SC16 is a class I hydrophobin from the fungus Schizophyllum commune, one of a family of small proteins that assemble into films on surfaces. The site considered here combines a leucine-rich helix with neighboring strands and loops, which offer more leucines and several polar groups.

The target sequence: TAVPRDVNGGTPPKSCSSGPVYCCNKTEDHLDKGTTALLGLLNIKIGDLKDLVGLNCSPLSVIGVGGNSCSAQTVCCTNTYQHGLVNVGCTPINIGL

The starting design, a helical minibinder of 66 residues: SERDRRFWDAMMRALADYADRHDAGDPRAFADFERRYRRLMADRRLSPRLRRQIRIFYAKARRRAQ

Folding the sequences together gives this model.
């Protein structure tokens, strides 16, 4: 019953029903100062977020077409701001690649 | 990429420094942030995607500094 704290409601999903799968250069489960400042600049209110924040994200379809597979964590996010500059409500996803 | 991550981290540190100095009332806070931004943007190794994203939050910061 060490159920995930903020990763998922069970096992990581294989697909993302909320939108594109993203590959993020950085994910944070606790916002550092730079990230907090960035959210303020973008007027993003995330409240008591239990999931990851993805930073500098690209849709996986763009990455797959343009070359490399994602070497970092692929994520499924509930909200995307500024075309993936900041994604919120992110959970890791296992796409089998 | 690892290079993109290093550029991102450098820019985030610059943003954190700007926020701290702005809150402290430092009148040079934005000018110094802008200098660091311009130096980073001049680096040929910066990927087009990351360049676009950094430009977005720089534009927001510039508007707030006005």
């Amino acid at each position: 019953t060490a159920v995930p704290r903020d990763v998922n409601g069970g096992t990581p999903p294989k697909s993302c029903s909320s939108g594109p799968v993203y590959c993020c250069n950085k994910t944070e489960d606790h916002l550092d100062k730079g990230t907090t400042a960035l959210l303020g600049l973008l007027n993003i209110k995330i409240g008591d977020l239990k999931d990851l924040v993805g930073l500098n994200c690209s849709p996986l379809s763009v990455i797959g077409v343009g070359g490399n597979s994602c070497s970092a964590q692929t994520v499924c996010c509930t909200n995307t701001y500024q075309h993936g500059l900041v994604n919120v409500g992110c959970t890791p996803i296992n796409i089998g690649l | 990429s690892e290079r993109d991550r290093r550029f991102w981290d450098a820019m985030m540190r610059a943003l954190a420094d700007y926020a701290d100095r702005h809150d402290a009332g430092d009148p040079r806070a934005f000018a110094d942030f802008e200098r660091r931004y311009r130096r980073l943007m001049a680096d040929r190794r910066l990927s087009p995607r990351l360049r676009r994203q950094i430009r977005i939050f720089y534009a927001k910061a510039r508007r707030r500094a006005q």

Every structure and binding effect described here was computed, and none was measured. The binder met the target through its first and third helices. Each variant was made from, and compared with, the best design so far, called the baseline.

## Variant 1: position 15

The first replacement was leucine 15 to valine, in the binder's first helix, where the leucine lay against the target's Ala37, Leu38 and Leu41. With valine introduced, predicted affinity fell sharply. No reliable bound structure emerged, but the shorter side chain probably struggled to reach the two target leucines.

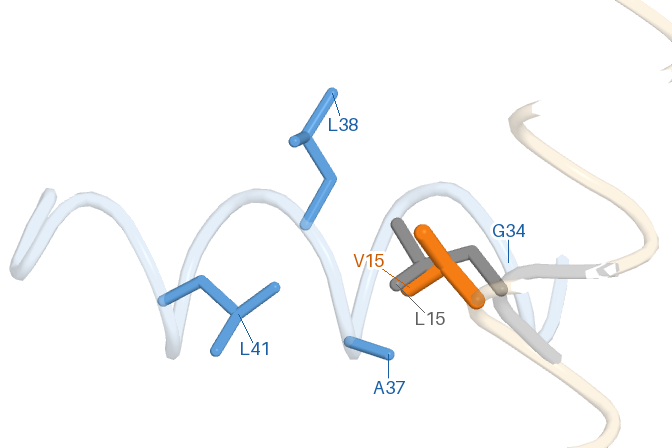
Leucine 15 to valine, with the old side chain in gray, the new one in orange, and target Ala37, Leu38 and Leu41 in blue. These views use one predicted model apiece and draw its polar contacts as dashes; some don't hold up in repeat predictions, and the text doesn't count them.

## Variant 2: position 64

In the third helix, arginine 64 to isoleucine replaced a residue that touched target Leu41 and hydrogen-bonded to Asn43 and the Gly40 backbone. The binder was predicted to grip more loosely than the baseline. Its placement was uncertain, though isoleucine's side chain cannot make either hydrogen bond.

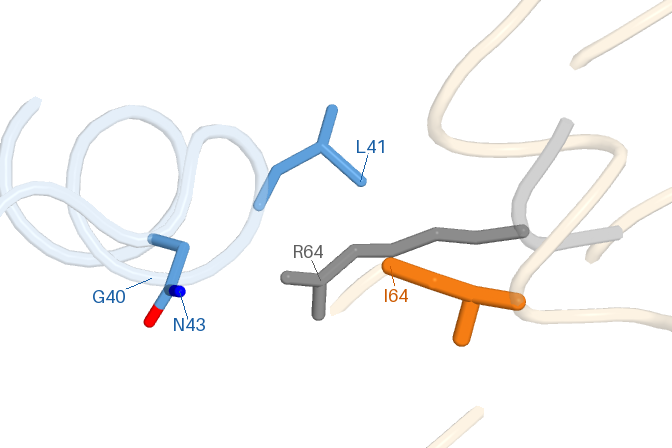
Arginine 64 to isoleucine, beside target Gly40, Leu41 and Asn43.

## Variant 3: positions 15 and 53

Leucine 15 to valine returned, facing the target helix, alongside glutamine 53 to arginine in the third helix. The glutamine had hydrogen-bonded to target Asn56 and touched Leu85. Modelled binding was on par with the baseline, so neither replacement was kept.

Val15 reached only target Ala37, while Arg53 added hydrogen bonds to the backbone of target Cys57 and His83. Since valine alone had been so costly, the arginine appeared to compensate.

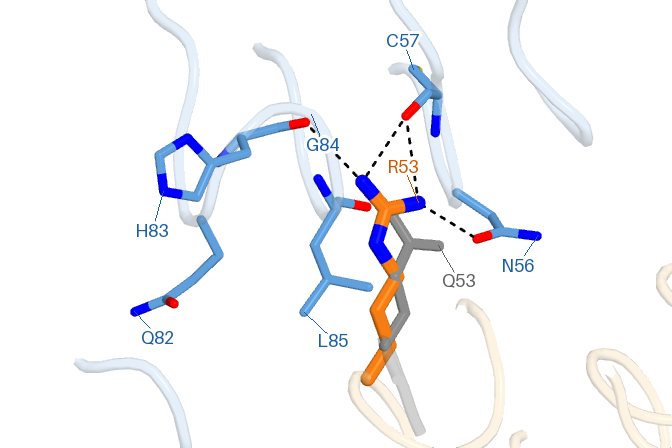
Glutamine 53 to arginine, near target Asn56, Cys57, His83 and Leu85.

## Variant 4: position 12

Methionine 12 to threonine altered a first-helix residue that rested on target Leu38. With threonine in place, computed affinity dropped. There was no dependable structure to inspect, but a short, polar side chain is plausibly a poor partner for leucine.

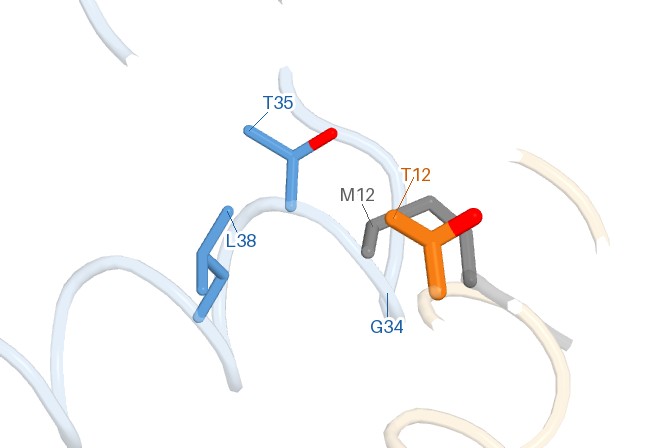
Methionine 12 to threonine, facing target Gly34, Thr35 and Leu38.

## Variant 5: positions 53 and 60

Glutamine 53 to arginine was paired with lysine 60 to leucine, both in the third helix. The glutamine had met target Asn56 and Leu85, and the lysine had leaned on Leu42. The binder was predicted to hold more tightly, and this became the baseline.

Arg53 again reached the backbone of target Cys57 and His83, as suits a long side chain with several hydrogen-bond donors. Leu60 covered target Leu41 as well as Leu42, matching a greasy surface with a greasy side chain. Either or both may have supplied the gain.

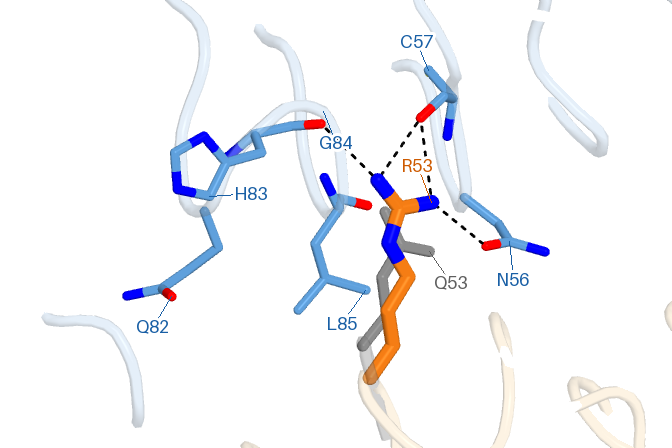
Glutamine 53 to arginine, among target Asn56, Cys57, His83 and Leu85.

## Variant 6: position 8

Tryptophan 8 to phenylalanine changed a first-helix ring that spanned target Leu38, Leu55, Asn56 and Leu85. Predicted binding was about equal to the baseline's, and tryptophan stayed. The smaller ring touched only Leu55 and Asn56, suggesting that tryptophan's full breadth was not essential.

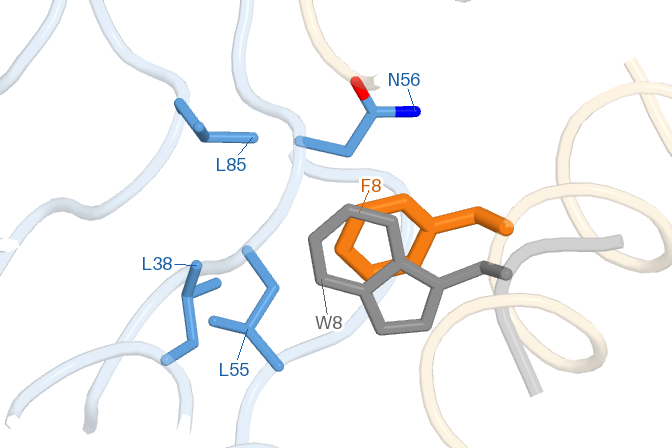
Tryptophan 8 to phenylalanine, with target Leu38, Leu55, Asn56 and Leu85.

## Variant 7: position 19

Alanine 19 to valine enlarged a first-helix residue that only grazed target Ala37. With this replacement, predicted affinity rose, and Val19 joined the baseline. It settled against target Ala37 and Leu41, so its two extra carbons probably extended the nonpolar contact along the target helix.

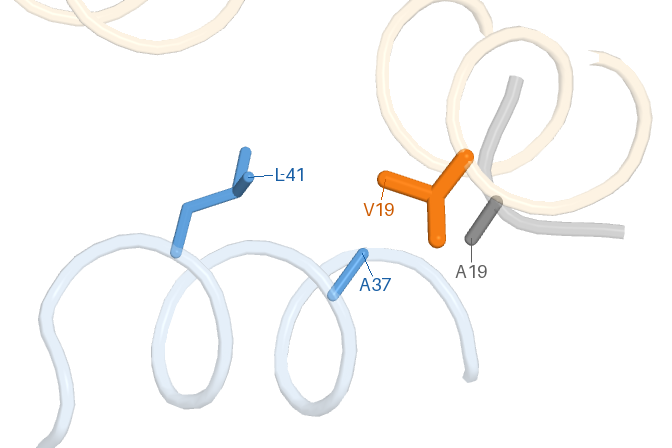
Alanine 19 to valine, opposite target Ala37 and Leu41.

## Variant 8: positions 16 and 49

Alanine 16 to histidine, in the first helix, came with arginine 49 to tryptophan, in the third. The alanine had sat against target Lys33, and the arginine had hydrogen-bonded to Ser58. The expected grip was far looser than the baseline's.

The complex could not be modelled with confidence. Crowding near Lys33 or loss of the Ser58 bond might have contributed, but the two replacements could not be separated.

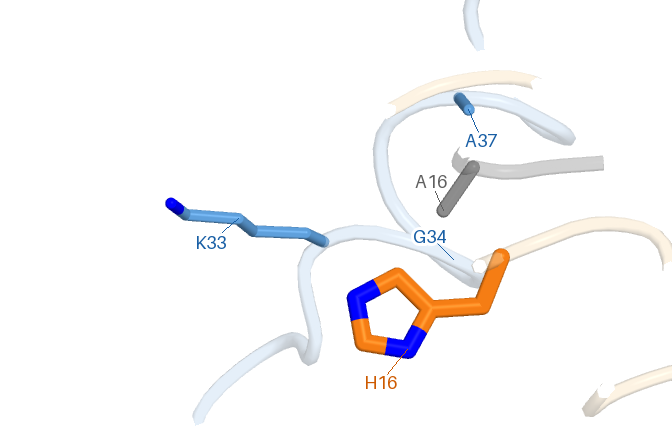
Alanine 16 to histidine, beside target Lys33, Gly34 and Ala37.

## Variant 9: positions 12 and 53

Next came methionine 12 to leucine with arginine 53 to glutamine. In the baseline, the methionine touched target Gly34, Thr35 and Leu38, while the arginine bonded to Asn56, Cys57 and His83. Computed binding was far worse.

Leu12 kept two of its target partners but lost Thr35, and Gln53 held target Asn56 but gave up both backbone bonds. That fitted the earlier evidence for arginine, although leucine may have shared the blame.

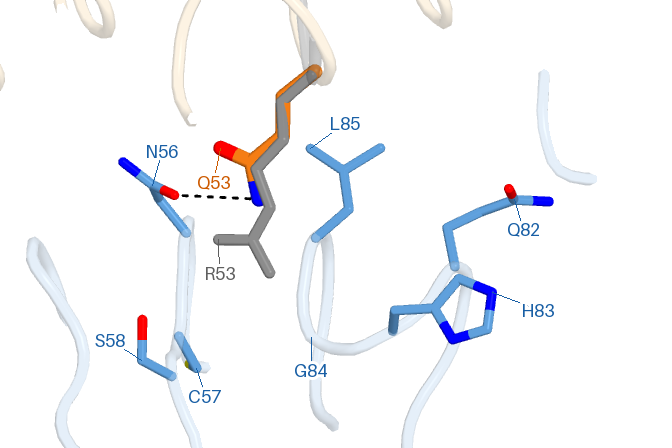
Arginine 53 to glutamine, near target Asn56, Cys57, His83 and Leu85.

## Variant 10: positions 16 and 53

This variant combined alanine 16 to glutamate, next to target Lys33, with arginine 53 to asparagine, at the bridge between target Cys57 and His83. With both introduced, predicted affinity fell steeply.

Asn53 bonded to target Asn56 but no longer reached either backbone group. Glu16 touched target Lys33 without forming a salt bridge, despite their opposite charges. Both the lost reach and the added bulk could have mattered.

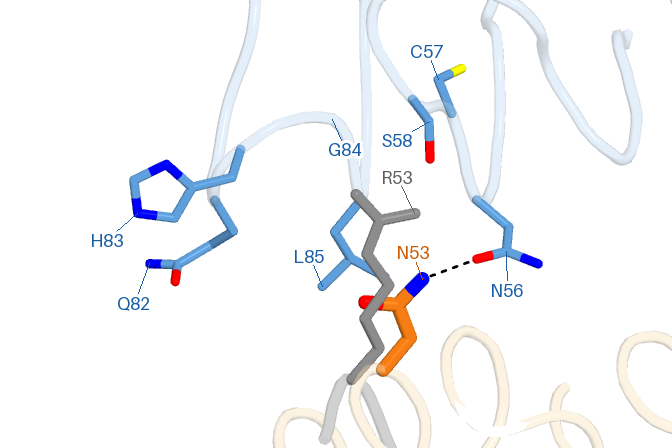
Arginine 53 to asparagine, with target Asn56, Cys57, His83 and Leu85.

## Variant 11: position 15

Leucine 15 to valine was tried on the current baseline, where the leucine contacted target Leu38 and Leu41. The binder was predicted to hold less tightly. Valine lost both leucines and touched only Ala37, supporting the idea that this position needed the longer side chain.

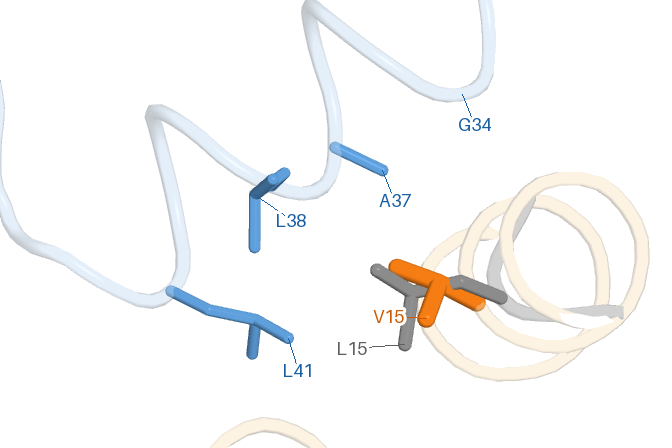
Leucine 15 to valine, facing target Ala37, Leu38 and Leu41.

## Variant 12: position 12

Methionine 12 to histidine put a polar ring where the binder met target Gly34, Thr35 and Leu38. Modelled binding was much poorer than the baseline's. Histidine hydrogen-bonded to Thr35, including its backbone, but left Leu38. The new bonds apparently did not repay the lost nonpolar packing.

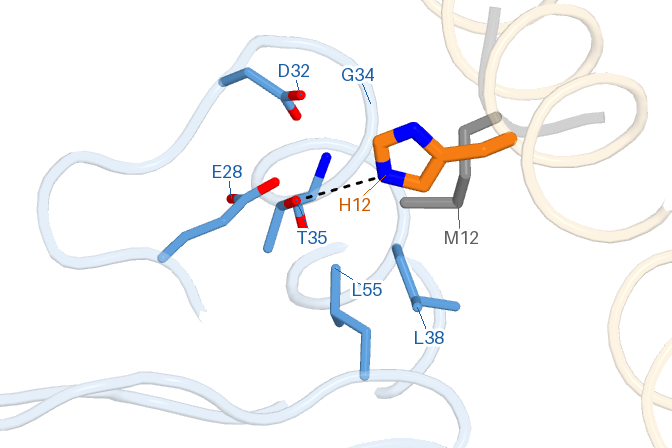
Methionine 12 to histidine, near target Gly34, Thr35 and Leu38.

## Variant 13: position 49

Arginine 49 to glutamine removed the charge from the binder's hydrogen-bond partner for target Ser58. With glutamine there, predicted affinity held steady, and the baseline was unchanged. Glutamine also bonded to Ser58, so the charge seemed dispensable.

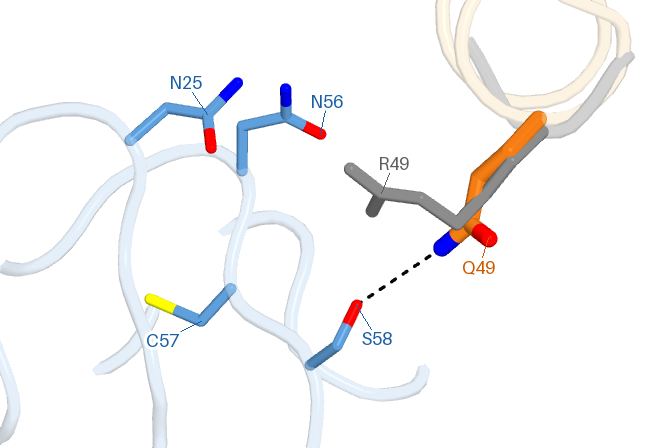
Arginine 49 to glutamine, beside target Asn56, Cys57 and Ser58.

## Variant 14: position 12

Methionine 12 to glutamine offered target Gly34, Thr35 and Leu38 a side chain of similar length with a polar tip. The computed grip was far weaker than the baseline's.

Like histidine, glutamine bonded to Thr35 and lost Leu38. A polar group must shed water to enter an interface, which may explain why a new hydrogen bond was such a poor trade.

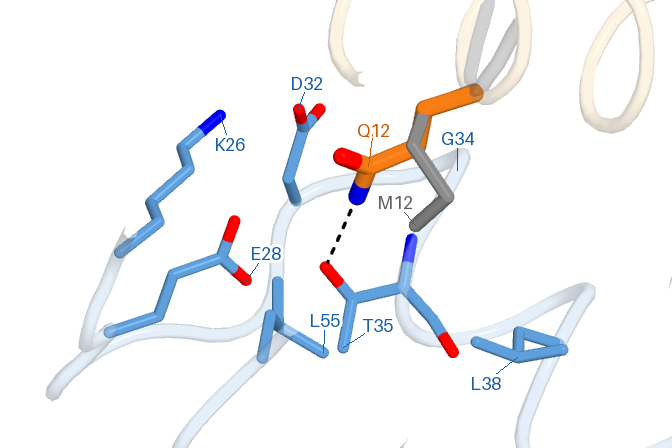
Methionine 12 to glutamine, with target Gly34, Thr35 and Leu38.

## Variant 15: position 57

Phenylalanine 57 to valine shrank a third-helix residue lying against target Leu38 and Leu85. Predicted binding was comparable to the baseline's, and the replacement was not kept. Valine still touched both leucines, suggesting that they did not require an aromatic partner here.

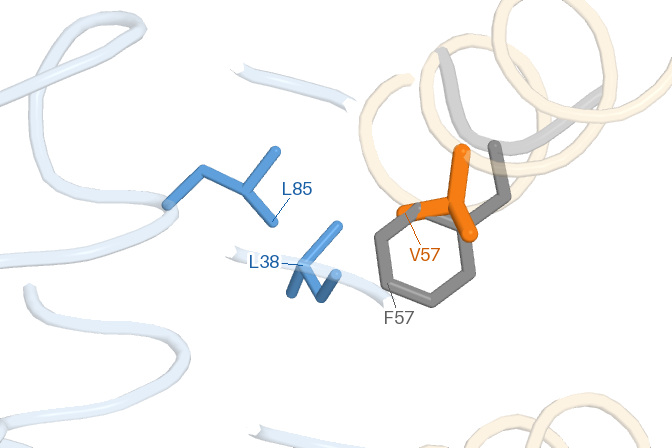
Phenylalanine 57 to valine, opposite target Leu38 and Leu85.

## Variant 16: position 16

Alanine 16 to isoleucine changed the binder's small contact with target Lys33. With isoleucine introduced, modelled affinity dropped sharply. It touched target Gly34 as well as Lys33, but the binder's Met12 and Leu15 both lost target Leu38. The extra bulk probably propped the first helix away from that leucine.

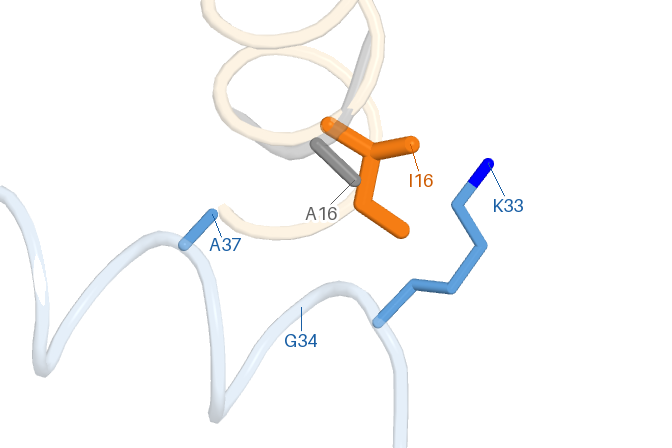
Alanine 16 to isoleucine, near target Lys33, Gly34 and Ala37.

## Variant 17: position 56

Isoleucine 56 to threonine altered a third-helix residue nestled against target Gln82 and Leu85. The binder was expected to grip more loosely than the baseline. Threonine only brushed those residues, probably being too small and polar to cover them well.

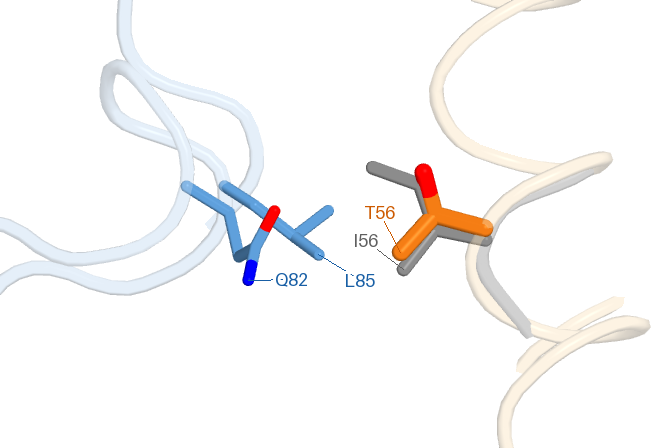
Isoleucine 56 to threonine, beside target Gln82 and Leu85.

## Variant 18: position 57

Phenylalanine 57 to isoleucine revisited the contact with target Leu38 and Leu85. Predicted binding was better, and this design became the baseline.

Isoleucine kept both leucines. A salt bridge appeared between binder Asp9 and target Lys26, while binder Val19 lost its packing. The valine variant had gained that bridge too, so the contacts did not explain the improvement. Isoleucine may simply have fitted the space better than either alternative.

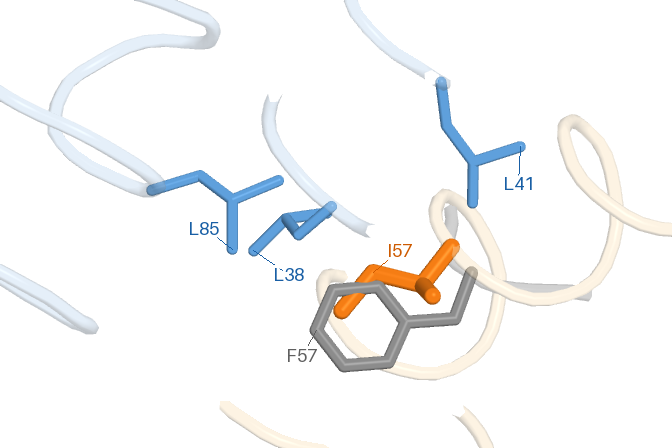
Phenylalanine 57 to isoleucine, with target Leu38, Leu41 and Leu85.

## Variant 19: position 64

Arginine 64 to lysine preserved the positive charge where the binder met target Gly40, Leu41 and Asn43. With lysine in place, computed affinity stayed about level, and arginine was retained.

Lysine touched Leu41 but made neither hydrogen bond, so those bonds seemed optional. Isoleucine's earlier setback may instead have reflected the loss of a long, flexible, charged side chain.

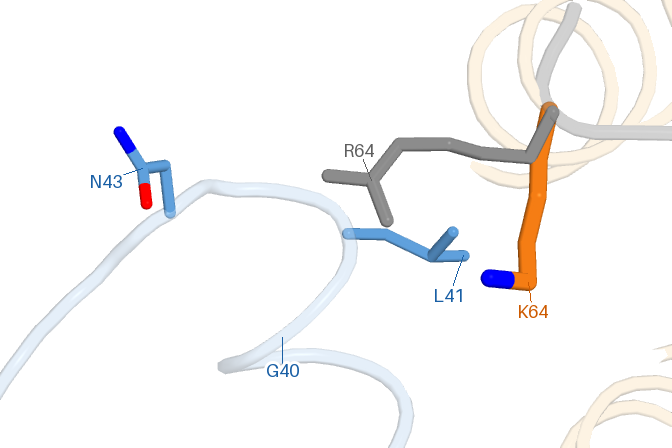
Arginine 64 to lysine, near target Gly40, Leu41 and Asn43.

## What SC16 wants from a binder

The best design overall was variant 18: SERDRRFWDAMMRALADYVDRHDAGDPRAFADFERRYRRLMADRRLSPRLRRRIRIIYALARRRAQ

It carried glutamine 53 to arginine, lysine 60 to leucine, alanine 19 to valine and phenylalanine 57 to isoleucine. Its predicted binding was far better than the starting design's, and its interface was modelled with confidence.

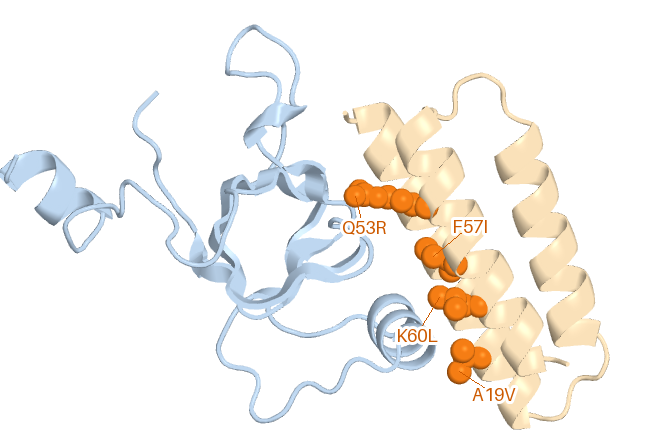
The final complex, with the target in pale blue, the binder in pale orange and the side chains that differ from the start as orange spheres.

The predictions favored nonpolar cover for the target's Leu38, Leu41, Leu42 and Leu85. On the binder, that meant methionine at 12, leucine at 15 and isoleucine at 57, with either tested aromatic ring at 8. Leucine at 60 fitted the pattern but was never tested alone. Valine at 19 and isoleucine at 56 were also favored when tested, although neither was among the final model's contacts.

Among polar residues, the clearest preference was for arginine at binder position 53, long enough to reach the target backbone at Cys57 and His83. Position 49 accepted arginine or glutamine, and position 64 accepted arginine or lysine but fared worse with isoleucine. The predictions argued against bulk at 16, shorter side chains at 15 and 56, and polar residues at 12, even those that made new hydrogen bonds.